Student: The target is a DNA glycosylase, a G/T mismatch domain-containing protein from Rozella allomycis: MENFMAFISKYEYKSVVTKDRHTSSTKKYLELLPLPEYIKDDLNLLFIGINPGIQSSLKQHYYANPINHFWKCIYESGLVPEKVDCTKEEHLLHKYSIGMINYIERPSRSVSEISQQEFNSGRQRIERLLNRYKPKVICFNGKKPYLSFFNSQKADYGQQDKGVFDAFHKSSSEKISKK

The starting minibinder is: MTPEERARQRAIFRQLKAALGYDPEELEPLLAHLSPEEREEFRRRAREYDAARQSGEPVVFVLPD

Backbone model:
């Protein structure tokens, strides 16, 4: 039998989920923490992900799962002129005015675990952040946060058409910018 | 992620760099491997970004997840 501590570490949060799920409401997941918000005034670019995965929450870094290509794409594309990894969120924020947040703060194993109500609350939060900080470029990492934010049924990858905010502003009681 | 999806992701990240308002001379070395038609399309998109930025509307991108 393997070392008991190694066995426990491997299954601690999963054992709560995989037991008779209905009896484990008293079982503690390892409490997974949301990620810090990397946001400030005068951002050039704000990345908006869906929510933290388990690896990212445990490591407390955005896109920290080793199979995620996000950080590799940042330096391979030349978006910044130096090699960076998931430990460089503050460096990107302060030196390059590149921020990172998630649409949903709660970590989960998959997006399918996130309720529609959580997406509704997340939309309100993201709206407040965008109105407050007004980044010049917004990049949704994945279609889901984009579709949820704009209340849209489909999207293509890449740059979105000018005027996507026209419909959004009409749904907001606070913004009268049509003219 | 498939090789095609990864190539698409990298292409979008290059467009993000252009959208940040980098000097075209800083970007031209990154374009050197593109055909003349691809380079012109890139420059056209950069001009569209500049126009949108001057209007005060944020430019919006969607990445593959």

Where do they meet?

Tutor: The binder's first helix lies against a largely hydrophobic target patch that includes L45, F47, F70, C73 and L79. Binder residues 59 to 63 form a strand that pairs with the target's backbone around I138 and F140. All structures and outcomes here are computed predictions, with nothing measured experimentally.

Student: What does the first step, R6S+L20I+P58I, do?

Tutor: The ranking hardly moves, so the starting design remains the parent, the best so far. S6 gives up a hydrogen bond to target H69, I20 loses target L45 and L79, and I58 keeps proline's partners.

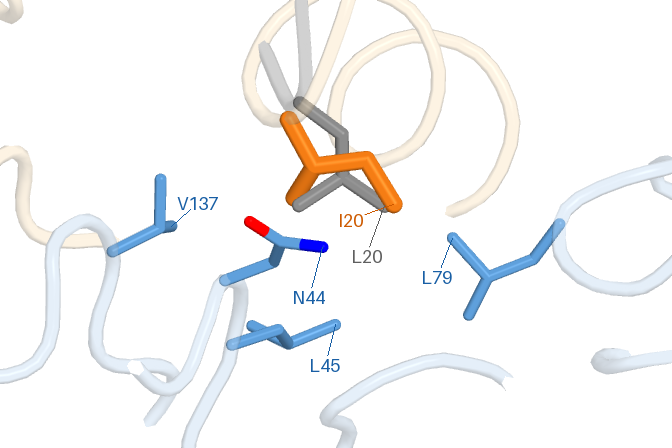
L20I near target N44, L45, L79 and V137, with the old side chain gray, the new one orange and target residues blue. Here and below, any dashes link polar atoms that lie close in one sampled model; the description keeps to bonds found in a majority of the models.

Student: And F13Y+L20V+D65I?

Tutor: It ranks worse. Y13 loses target F47, the shorter V20 loses target L79 and V137, and I65 adds target N141. A hydroxyl may suit the greasy pocket around position 13 poorly, but no mutation is isolated here.

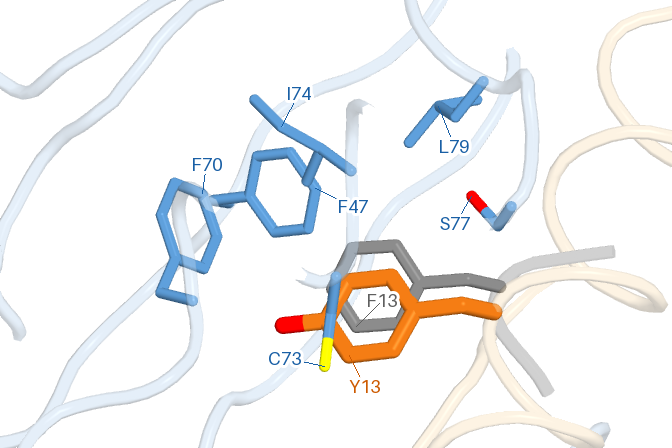
F13Y among target F47, F70, C73, I74, S77 and L79.

Student: What about Q9K+V60I+L63Y?

Tutor: A predicted gain, and this becomes the parent. I60 keeps valine's contacts and also reaches target F150, plausibly filling an aromatic pocket more fully. K9 still touches target C73, while Y63 loses target F47 but preserves the backbone pairing. The credit belongs to the set.

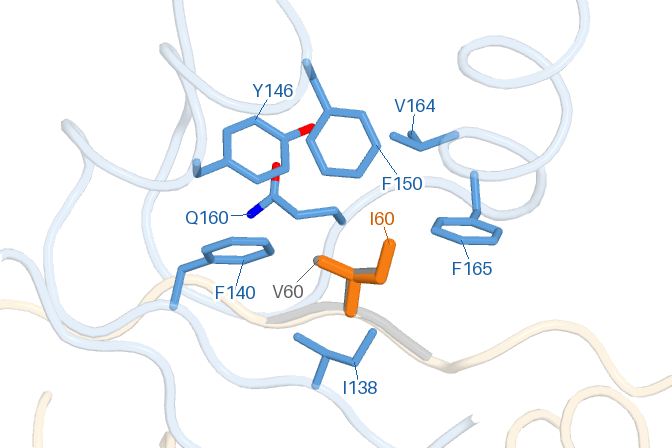
V60I beside target F140, Y146, F150 and F165.

Student: How does D65E fare?

Tutor: There is no real predicted change, and the parent stays. The binder's last residue keeps its charge and shifts from target N141 to G142.

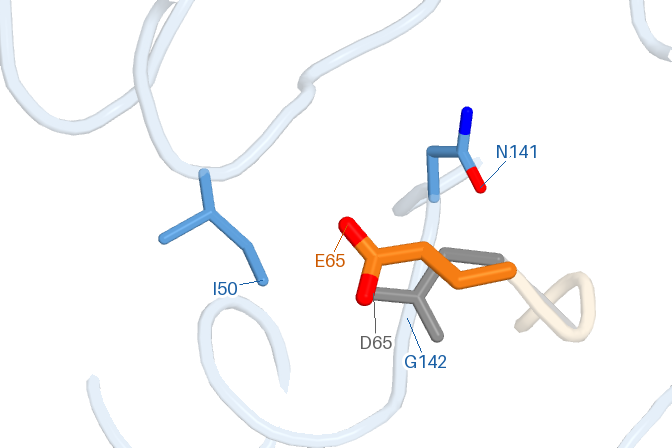
D65E near target I50, N141 and G142.

Student: And F61L?

Tutor: The predicted effect is negative. Leucine retains the backbone hydrogen bonds but no longer reaches target V137 or C139. The broad phenylalanine ring probably covers that stretch of target strand better.

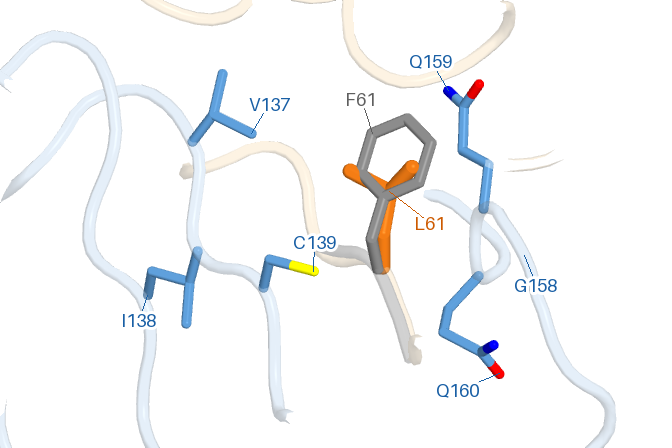
F61L with target V137, C139, G158 and Q159.

Student: What comes of R6H+K17R+R45L?

Tutor: It ranks level with the parent and is not kept. H6 gains a hydrogen bond to target E76, R17 loses touch with target G78, and binder L45 lacks arginine's hydrogen bond to target Q159. These changes may offset each other.

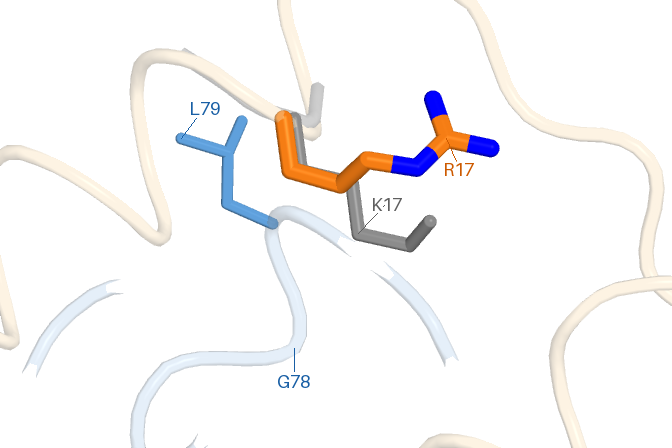
K17R beside target G78 and L79.

Student: What does P58V do?

Tutor: It ranks better and is carried forward. Valine touches target I138 and F165, as proline does, so its own contacts don't explain the gain. It may ease the backbone into the adjoining strand, though the earlier set containing isoleucine here is neutral.

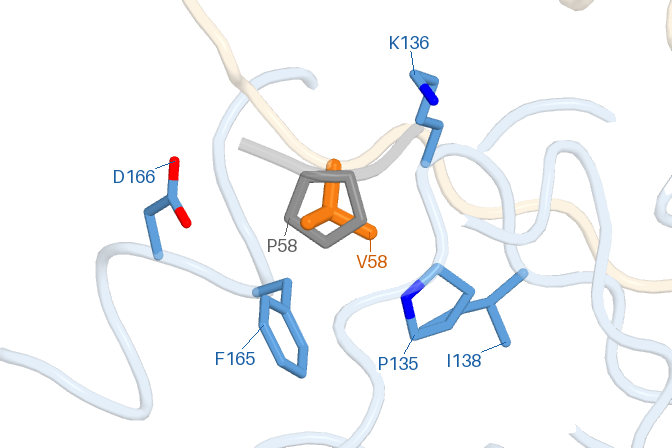
P58V next to target I138 and F165.

Student: And K17L?

Tutor: That brings a predicted loss. Lysine hydrogen-bonds to the backbone of target G78 while lying against target L79. Leucine keeps only the L79 contact, so the missing polar tip is a likely cause.

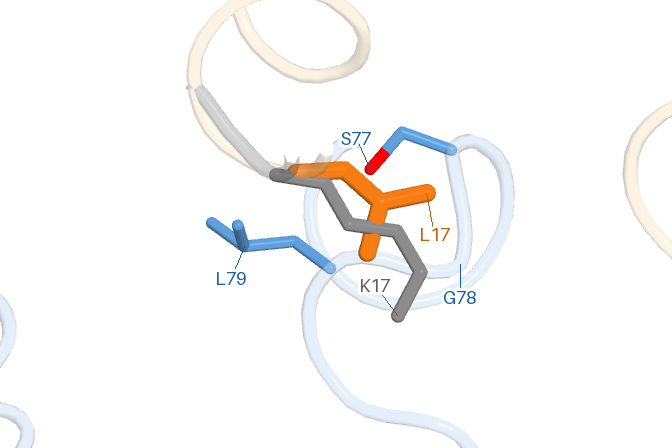
K17L near target S77, G78 and L79.

Student: How about E57K+V59I+Y63I?

Tutor: The predicted effect is positive, making this the new parent. K57 gives up contact with target K162 and a hydrogen bond to target G163, and just grazes target K136 and D166. I59 and I63 keep their predecessors' partners. Isoleucine favors strands, and lysine may suit the nearby aspartate, but the contacts single out no cause.

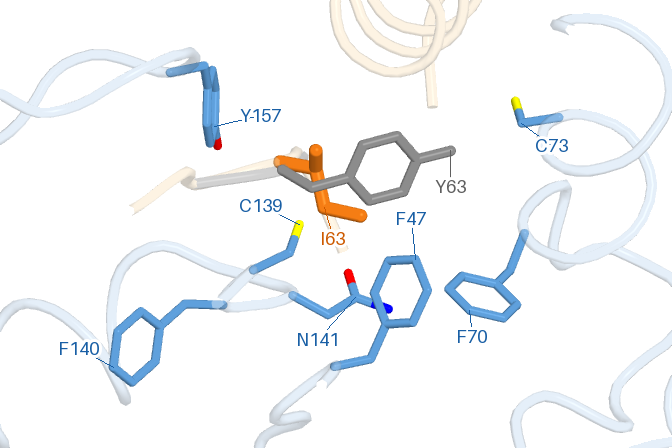
Y63I with target F47, C139, F140 and N141.

Student: What happens with P29W+L30G+A32N?

Tutor: A large predicted loss. In the binder's second helix, G30 loses leucine's contact with target S77, while positions 29 and 32 have no lasting target contact before or after. Binder L16 also loses target L45 and L79. Glycine may loosen the helix and disturb its neighbors.

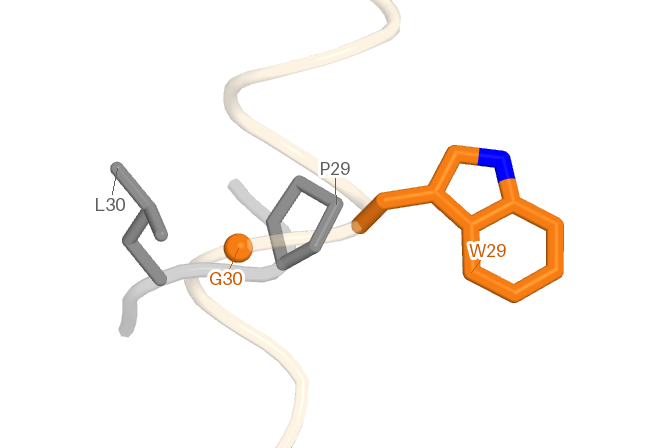
L30G and P29W, with the old binder laid onto the new pose and no target residue close enough to draw.

Student: And F13L+L30G+D65P?

Tutor: This ranks worse than the parent. L13 loses target F70 and L79, G30 again leaves target S77, and P65 loses target N141. An underfilled pocket at 13 is plausible, but so is a cost from the glycine.

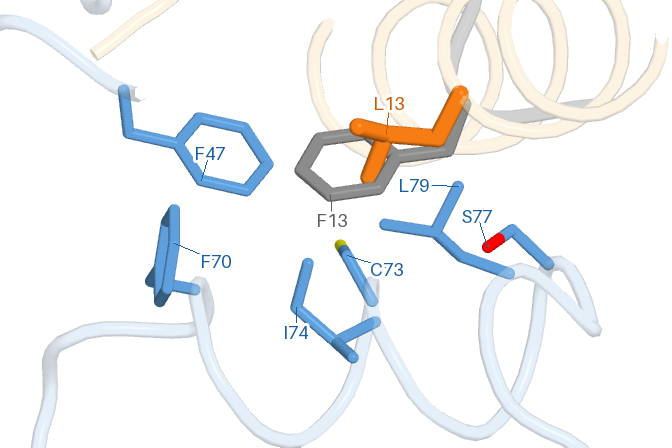
F13L among target F47, F70, C73, I74, S77 and L79.

Student: What of A19I+I59W+F61Q?

Tutor: The predicted effect is strongly negative. I19 loses alanine's faint contact with target V137, and W59 adds target Q159. Q61 hydrogen-bonds to the backbone of Q159 but loses target V137 and G158. Binder L16 also loses several hydrophobic partners. The strand stays paired, so poorer side-chain packing is the likelier cause.

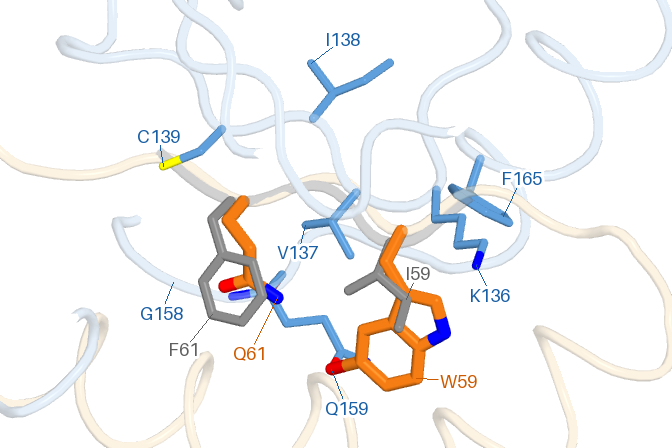
F61Q and I59W near target V137, C139, G158 and Q159.

Student: What does P29W do alone?

Tutor: It ranks worse, though by less than with L30G+A32N. Neither side chain holds a target contact, yet binder L16 loses target L45 and L79, and binder K17 loses its bond to target G78. Proline may help shape the binder so that the first helix sits properly.

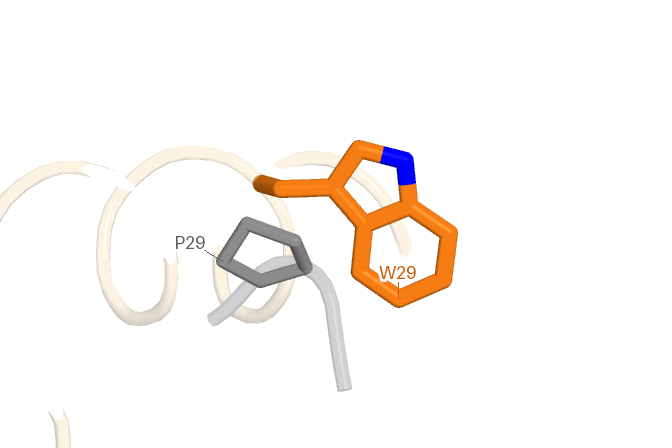
P29W, with the old binder laid onto the new pose and no target residue near enough to show.

Student: And F13Q+K17S+V62F?

Tutor: It ranks far worse. Q13 retains only target C73 from the ring's pocket, and S17 loses the bond to target G78. F62 adds target F140, A155 and D156. That added contact may fail to repay the helix's losses, or may itself be crowding.

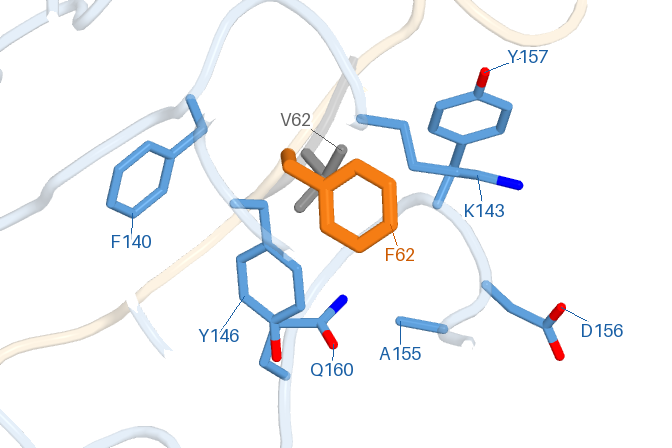
V62F among target F140, K143, Y146, A155, D156 and Y157.

Student: How does D65P do alone?

Tutor: The predicted effect is negligible, so the parent stands. Proline keeps target G142 and drops N141. This suggests that the loss with F13L+L30G+D65P comes from the other mutations.

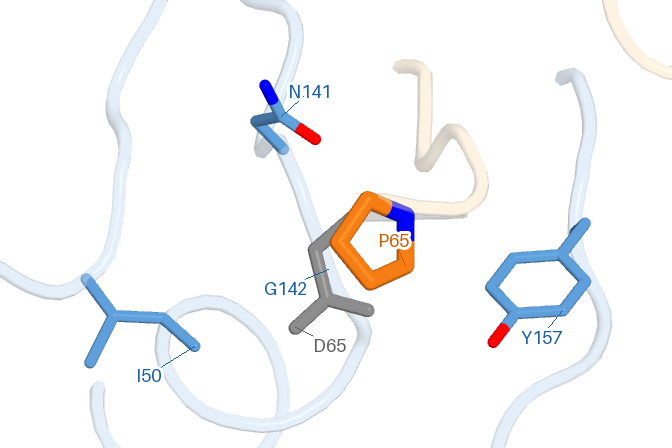
D65P near target N141 and G142.

Student: Which design is best overall?

Tutor: The one carrying Q9K+E57K+P58V+V59I+V60I+L63I, which ranks far better than the start and has a confidently predicted interface: MTPEERARKRAIFRQLKAALGYDPEELEPLLAHLSPEEREEFRRRAREYDAARQSGKVIIFVIPD

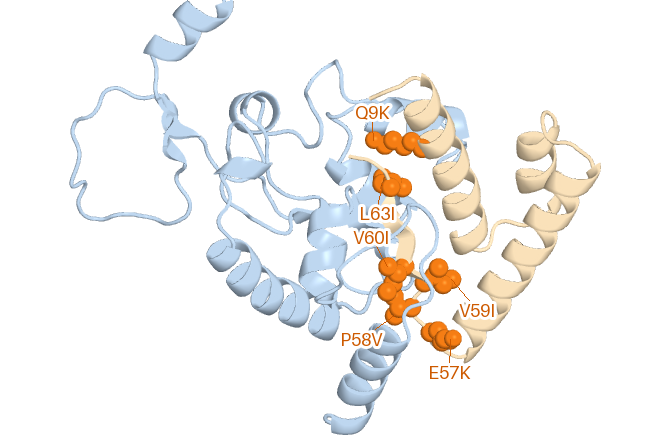
The final complex, target pale blue and binder pale orange, with side chains that differ from the start as orange spheres.

Student: So what does this target want from a binder?

Tutor: The predictions favor a paired strand alongside a hydrophobic helix face. On the binder's strand, they favor F61 over target V137 and C139, with branched hydrophobic residues around it: V58, I59, I60, V62 and I63. Of those branched residues, only V58 shows a gain in isolation.

On the first helix, they favor F13 in the pocket of target F47, F70 and C73, leucines at 16 and 20, and K17 reaching the backbone of target G78. Every set replacing F13 ranks worse, although each includes other mutations.

They disfavor smaller or polar residues at 13 and 61, leucine at 17, tryptophan in place of P29 and probably glycine at 30. Binder positions 6 and 65 appear tolerant.